Biochemist: The target is a galectin from Nymphalidae, the brush-footed butterflies, or possibly one domain of it. The binder is a nanobody.

Target sequence: MDVNSSRENNEVYGTVLNGQASSAWPESHLQNEIMFRLPRPLNANDEIEISGRMIPNPERLFLNLMTGTNVPDYHNIACQVEASFSVQNIFLRCIENGNKYEEVLDQYPADLFPDSEFKFIIKVRVNGSQILDIDIGESYAGSLELKHNLRDITFLSLSNDITKVDELKFRFA

Starting nanobody: QVQLVESGGGLVQVGGSLRLSCVVSGSINDDYDIGWYRQAPGKRREMVADIHYTRKTLYAGSVKGRFTISRDNAKKTSYLQMNNVKPEDTGVYYCRLLFDGIYWGQGTQVTVSS

This is the structural model for those sequences.
């Protein structure tokens, strides 16, 4: 019984941020953010699937899994995926106490986001450490070893060239 | 403790081929990811190829179609087959393993000459 996906696409938590222009740090600039609160802490083998649409000729898209108790903590982002169409790369980051740890995946976003659509599947793996396996579209895009505890991940957001979220689905193991 | 030993580096002509090997030793099961990263002088270390424990593969766009990663779990070995090499492929190639942490090998030099 999949009761969470359709009802949570557009309403779960509203927008926690107002989409304001960013800070003094030009490398991190989130706009037009759509924010969801996770219904419970993530555990091994849980999956998050989120899909929707972008503007016709996107330049940037962010997906963030963030910490925070009542509001998201932008200095502690457990997982950030940036698709940059302008530089033709995918970036996978952790932000820990404001410090950015980044891997460049050297992937072409046009191959992963057909027809102005996005689909992310995030799978939780625990095998001595806590790992997120990330699929974009139908392709494995990379894995991130978490620096934050799974229990502390509380928010999911999409931002920038997103026009809407069509489906948000949690598969709890 | 997990250890990684790379081999197979060396000098290769532009357009040529080279095969790198990474042998994993230590007490681990097969639920690890293993991959190859490279670093040219003055540049940061970048991902080249990775093979997930489920055998799904990932390649940097700059090597896709030319390099092939594989793994042999019985031999605890990952291979990177480098075909049609280019000067920009020159660098130190590191094996990287993700299991209960990140482990790095010592690196093996690949030099592409014209």
């Amino acid at each position: 019984m999949d009761v969470n996906s359709s009802r949570e696409n557009n309403e779960v938590y509203g927008t926690v941020l107002n989409g304001q222009a960013s800070s003094a740090w030009p490398e991190s600039h989130l706009q037009n953010e759509i924010m969801f609160r996770l219904p419970r802490p993530l555990n091994a083998n849980d999956e998050i699937e989120i899909s929707g649409r972008m503007i016709p000729n996107p330049e940037r898209l962010f997906l963030n899994l963030m910490t925070g108790t009542n509001v998201p903590d932008y200095h502690n982002i457990a997982c950030q995926v940036e698709a940059s169409f302008s530089v033709q790369n995918i970036f996978l980051r952790c932000i820990e106490n404001g410090n950015k740890y980044e891997e460049v995946l050297d992937q072409y976003p046009a191959d992963l986001f057909p027809d102005s659509e996005f689909k992310f599947i995030i799978k939780v793996r625990v095998n001595g450490s806590q790992i997120l396996d990330i699929d974009i579209g139908e392709s494995y895009a990379g894995s991130l070893e978490l620096k934050h505890n799974l229990r502390d991940i509380t928010f999911l957001s999409l931002s920038n060239d997103i026009t809407k979220v069509d489906e948000l689905k949690f598969r709890f193991a | 403790q997990v250890q990684l030993v790379e081999s197979g580096g060396g000098l290769v002509q532009v357009g040529g081929s080279l095969r790198l090997s990474c042998v994993v030793s230590g007490s681990i099961n097969d639920d690890y990811d293993i991959g190859w990263y490279r670093q040219a002088p003055g540049k940061r270390r970048e991902m080249v190829a990775d093979i997930h424990y489920t055998r799904k593969t990932l390649y940097a766009g700059s090597v896709k179609g030319r390099f092939t990663i594989s793994r042999d779990n019985a031999k605890k070995t990952s291979y990177l087959q480098m075909n049609n090499v280019k000067p920009e492929d020159t660098g130190v190639y590191y094996c990287r393993l993700l299991f209960d942490g990140i482990y790095w090998g010592q690196g093996t030099q690949v030099t592409v000459s014209s």

What is the site like?

Structural biologist: It is mostly strands with adjoining loops. The target offers acidic E102, E103, D106, D133 and E145, basic K123 and R125, and nonpolar surface at V104, L105, I131, Y140 and A141. Numbering is sequential along each chain, with no antibody scheme. Every structure and binding effect here is computed rather than measured.

Biochemist: What does H52→D do in the binder's CDR2?

Structural biologist: The predicted effect is negative. H52 hydrogen-bonds to target D133 and rests against both it and Y140. The variant has no reliable pose, but an aspartate would plausibly repel D133. The starting nanobody remains the working design.

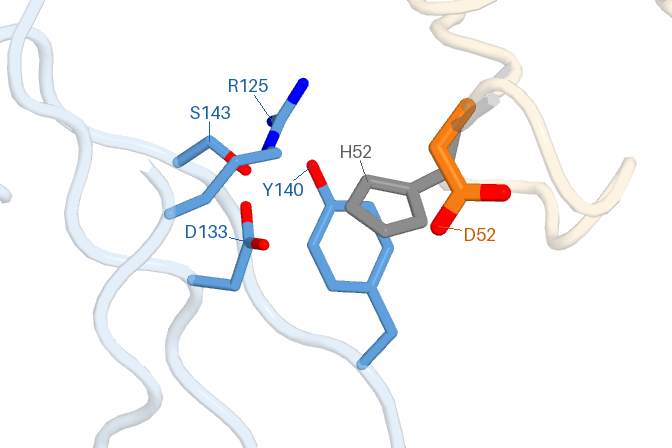
H52→D overlaid on the earlier pose, with the old side chain gray, the new one orange, and target R125, D133, Y140 and S143 blue. Throughout, dashed lines are the polar contacts of just the one model drawn; the text goes by what most predictions agree on, which may be fewer bonds.

Biochemist: And R96→H/I102→K in CDR3?

Structural biologist: That design underperforms in silico and is dropped. Binder R96 only grazes target E103, while I102 lies against target E145. The new side chains cannot be placed with confidence, and neither substitution can be blamed alone.

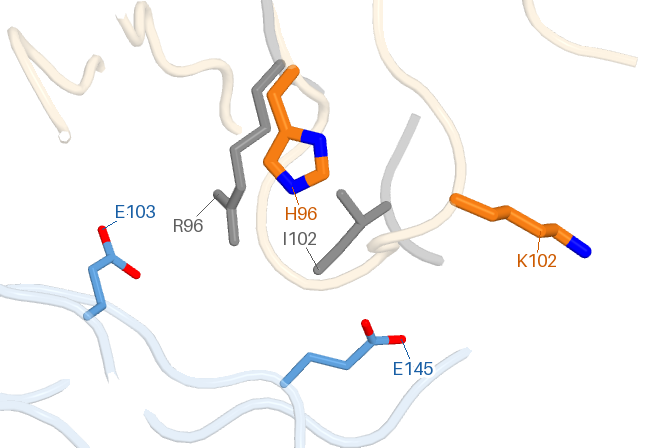
R96→H/I102→K overlaid on the earlier pose, near target E103 and E145.

Biochemist: What about I102→T?

Structural biologist: It is predicted to bind far more tightly and becomes the working design. Where isoleucine simply packed against target E145, threonine makes both side-chain and backbone hydrogen bonds with it. A small hydroxyl group probably suits that carboxylate better than a hydrocarbon does.

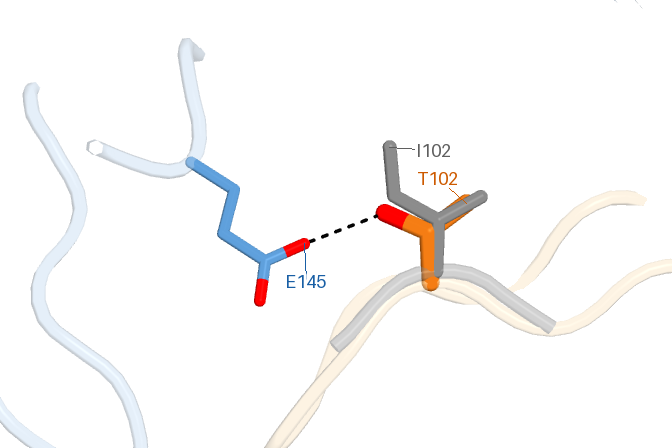
I102→T beside target E145, with the old binder overlaid on the new pose.

Biochemist: How does D33→S in CDR1 fare?

Structural biologist: It is predicted to bind more weakly, so D33 stays. The aspartate forms a salt bridge with target R125, though it also sits near the like charge of target D133. Serine hydrogen-bonds to R125, and binder D31 gains a backbone hydrogen bond there too. In this setting, those bonds apparently do not make up for the lost charge pair.

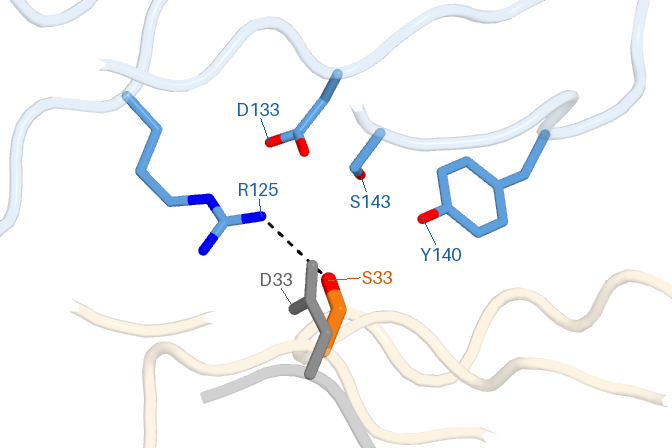
D33→S with target R125, D133, Y140 and S143.

Biochemist: And L58→A in CDR2?

Structural biologist: The predicted effect is negative, and leucine stays. It spans target Q107, Y140 and A141, whereas alanine reaches only Y140. Binder M47 picks up contact with Q107, seemingly too little to compensate.

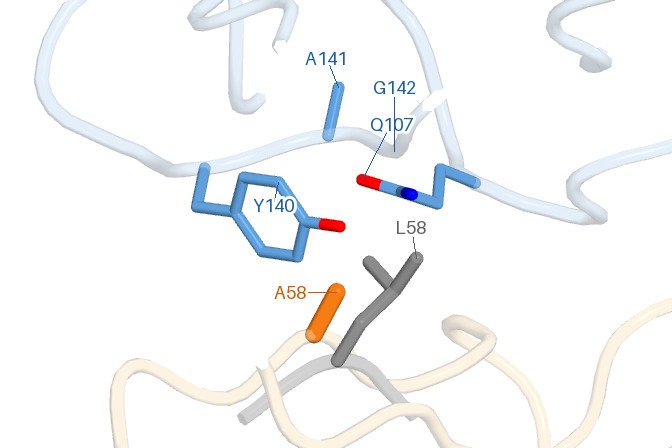
L58→A with target Q107, Y140, A141 and G142.

Biochemist: What happens with R96→W?

Structural biologist: It underperforms heavily in silico. In the working design, R96 now forms a salt bridge with target E103. Tryptophan removes the charge and adds a bulky ring, either of which could explain why no dependable pose emerges. Arginine is kept.

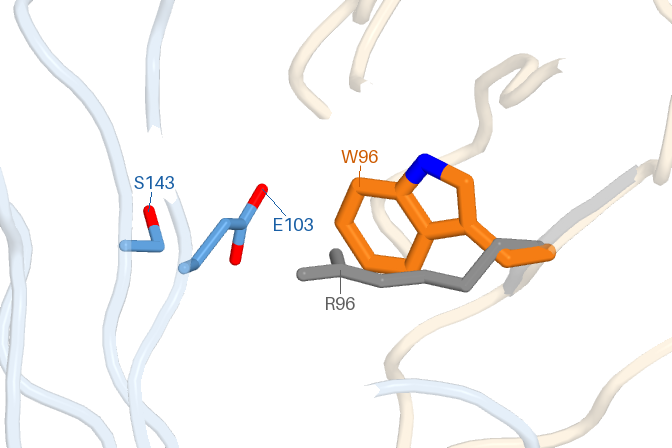
R96→W overlaid on the earlier pose, near target E103 and S143.

Biochemist: How about L58→M?

Structural biologist: That design is predicted to bind far more weakly and is set aside. Flexible methionine may fit target Q107, Y140 and A141 less neatly than branched leucine, although the pose is too uncertain to show it.

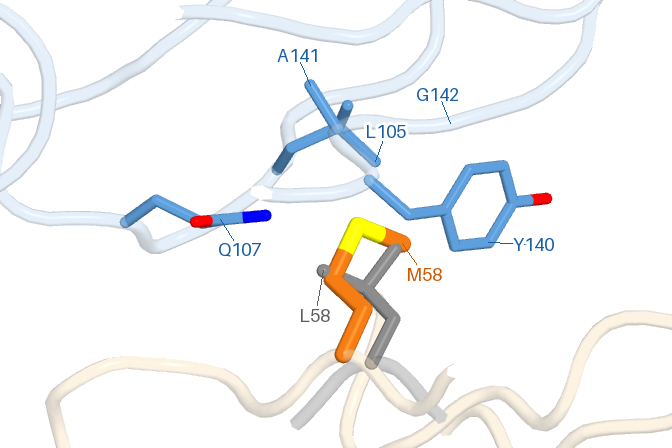
L58→M with target L105, Q107, Y140, A141 and G142.

Biochemist: What about D33→S/L58→A together?

Structural biologist: The pair outperforms in silico and becomes the working design, although each substitution underperformed alone. Binder S33 and D31 again hydrogen-bond to target R125, and A58 now touches target A141 as well as Y140. Binder E46 gains packing against target V104, and binder D50 against Y140, while binder L98 loses contact with target E145. Perhaps the two smaller side chains together let the nanobody settle differently. Their separate effects clearly do not add.

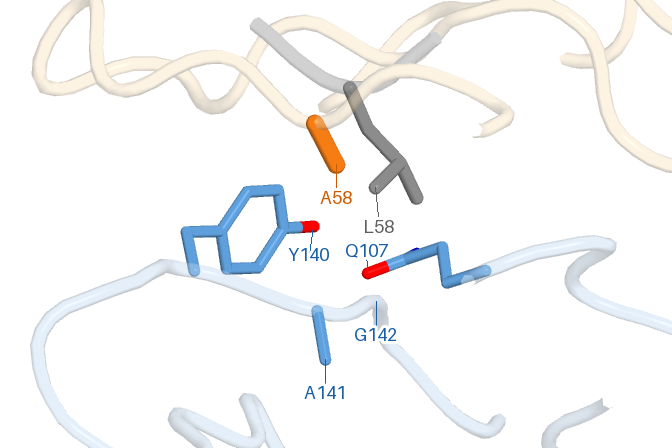
L58→A in the paired design, with target Q107, Y140, A141 and G142.

Biochemist: What does Y32→D/Y53→F do?

Structural biologist: The predicted effect is strongly negative, so both tyrosines stay. Y32 in CDR1 scarcely reaches target R125, while Y53 in CDR2 leans against it. One substitution swaps a ring for a charge and the other removes a hydroxyl. Their effects cannot be separated, and there is no trustworthy pose to inspect.

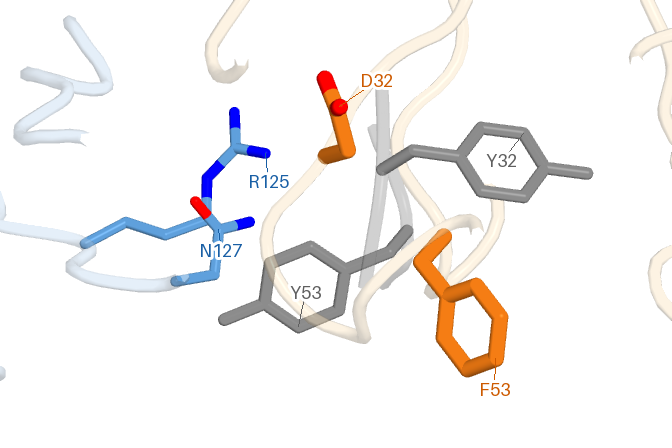
Y32→D/Y53→F overlaid on the earlier pose, near target R125 and N127.

Biochemist: And Y32→K/T102→N?

Structural biologist: It is predicted to bind much more weakly, and neither substitution is kept. Lysine could bring positive charge near target R125, and asparagine might not reproduce threonine's hydrogen bonds to target E145. With the pose unresolved, both remain conjectures.

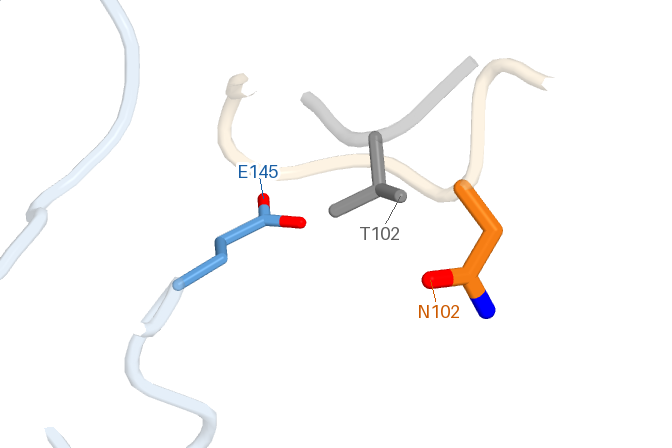
T102→N overlaid on the earlier pose, beside target E145.

Biochemist: How does Y32→H/S33→P fare?

Structural biologist: It underperforms by a wide margin in silico, lacks a convincing pose and is discarded. Proline has no hydroxyl to continue serine's hydrogen bond to target R125, and it constrains the backbone. Still, losing binder Y32 could also matter, perhaps because its ring supports the loop.

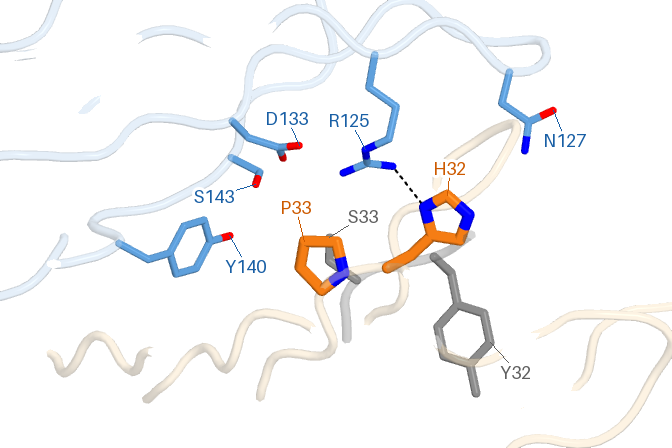
Y32→H/S33→P with target R125, N127, D133, Y140 and S143.

Biochemist: What about G101→K in CDR3?

Structural biologist: The predicted effect is strongly negative, and glycine stays. Either residue only brushes target S129 and E145. Binder D100 trades its packing against target G128 for a backbone hydrogen bond to S129. Those contacts hardly explain so large a drop; the loop may need glycine's backbone freedom.

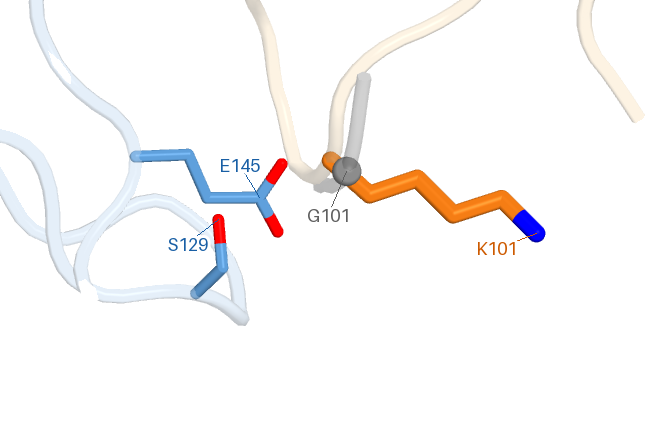
G101→K with target S129 and E145.

Biochemist: And next door, D100→T?

Structural biologist: That design is predicted to bind far more weakly, so aspartate is retained. D100 lies against target G128, and threonine cannot be reliably positioned. Its branched side chain might disturb the turn, but the contacts do not settle this.

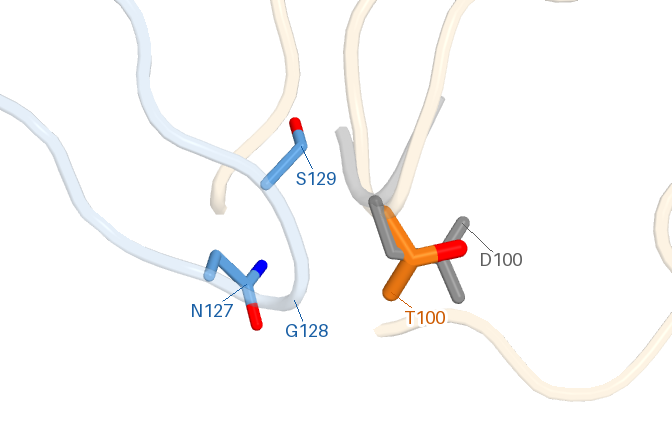
D100→T with target N127, G128 and S129.

Biochemist: What comes of T57→A/G101→A?

Structural biologist: It underperforms sharply in silico and is dropped, with no credible pose. T57 in CDR2 barely meets target Y140, and G101 only skims target S129 and E145. A need for glycine would fit both this and the lysine result, though T57→A may contribute.

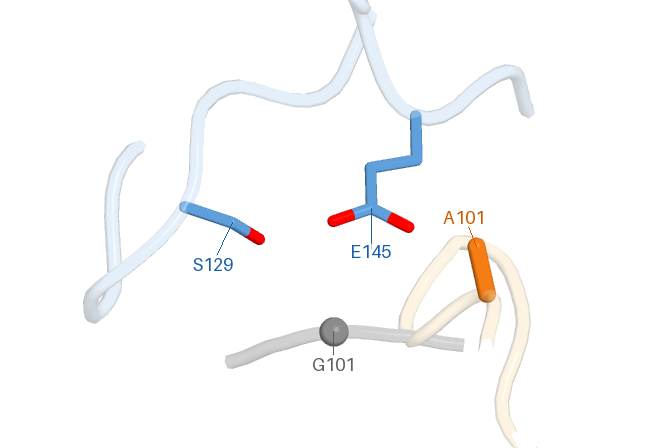
G101→A overlaid on the earlier pose, near target S129 and E145.

Biochemist: How about F99→Y in CDR3?

Structural biologist: The predicted effect is positive, and tyrosine joins the working design. Both rings rest against target N127, while the backbone hydrogen bond to target S129 disappears. The added hydroxyl may suit this polar loop, but no new contact accounts for the gain.

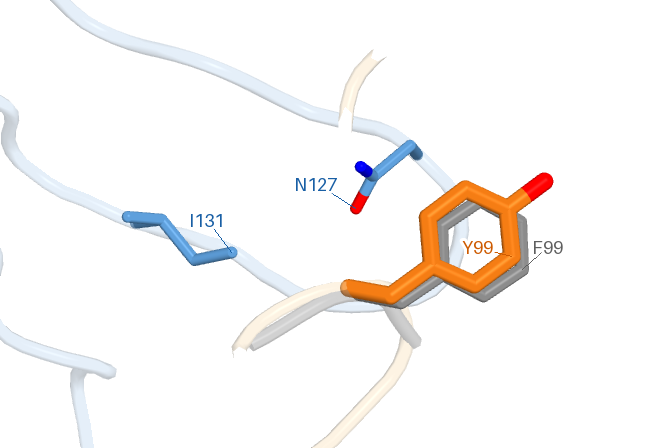
F99→Y with target N127 and I131.

Biochemist: And D31→N/Y53→L?

Structural biologist: It is predicted to bind more tightly, and both substitutions are carried forward. D31 made backbone hydrogen bonds with target R125 and N127, which N31 only grazes. Leucine preserves tyrosine's packing against R125. Binder G101 gains a backbone hydrogen bond to target S129, while binder S62 loses one to target Y108. These exchanges do not clearly explain the improvement, and neither substitution earns the credit alone.

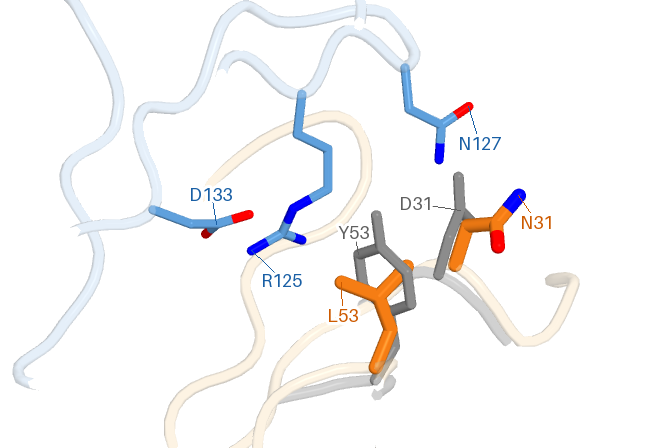
D31→N/Y53→L with target R125, N127 and D133.

Biochemist: Which design is best overall?

Structural biologist: This last one, which carries D31→N/D33→S/Y53→L/L58→A/F99→Y/I102→T. It is predicted to bind far more tightly than the start, with a confidently modelled interface.

Final nanobody: QVQLVESGGGLVQVGGSLRLSCVVSGSINDNYSIGWYRQAPGKRREMVADIHLTRKTAYAGSVKGRFTISRDNAKKTSYLQMNNVKPEDTGVYYCRLLYDGTYWGQGTQVTVSS

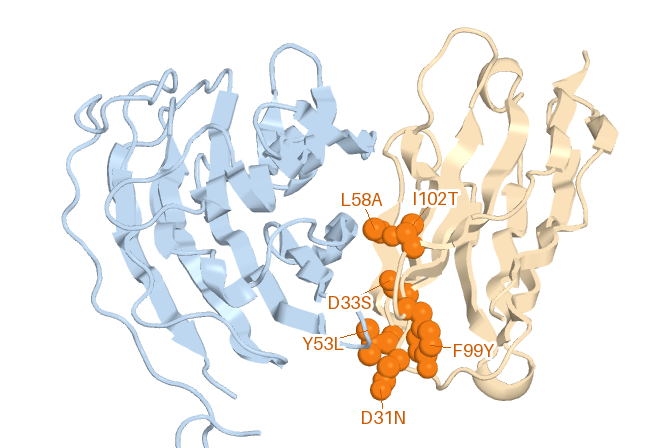
The whole final complex, with the target pale blue, the binder pale orange and side chains that differ from the start as orange spheres.

Biochemist: So what does this target want from a binder?

Structural biologist: The predictions favor well-matched polar partners for its acidic residues. Threonine at binder position 102, facing target E145, gives the clearest gain. Binder H52 serves target D133, and binder R96 pairs with target E103.

They also favor small S33 and A58 in the binder, but only together, facing target R125 and Y140 respectively. Binder position 53 packs against R125, and leucine serves there when accompanied by N31. Along the target loop from N127 to S129, the preferred binder residues are Y99, D100 and G101.

Other modelled contacts were never varied. Binder Y37 and R44 engage target E103 and E102, binder M47 and L98 cover target L105 and I131, binder K56 pairs with target D135, and binder G61 and S62 hydrogen-bond to target D106.

In the binder, the predictions argue against an acid at 52, methionine at 58, tryptophan at 96, threonine at 100 and replacing G101. They also suggest caution with Y32, although it was only changed alongside other residues: a position that hardly touches the target may still matter.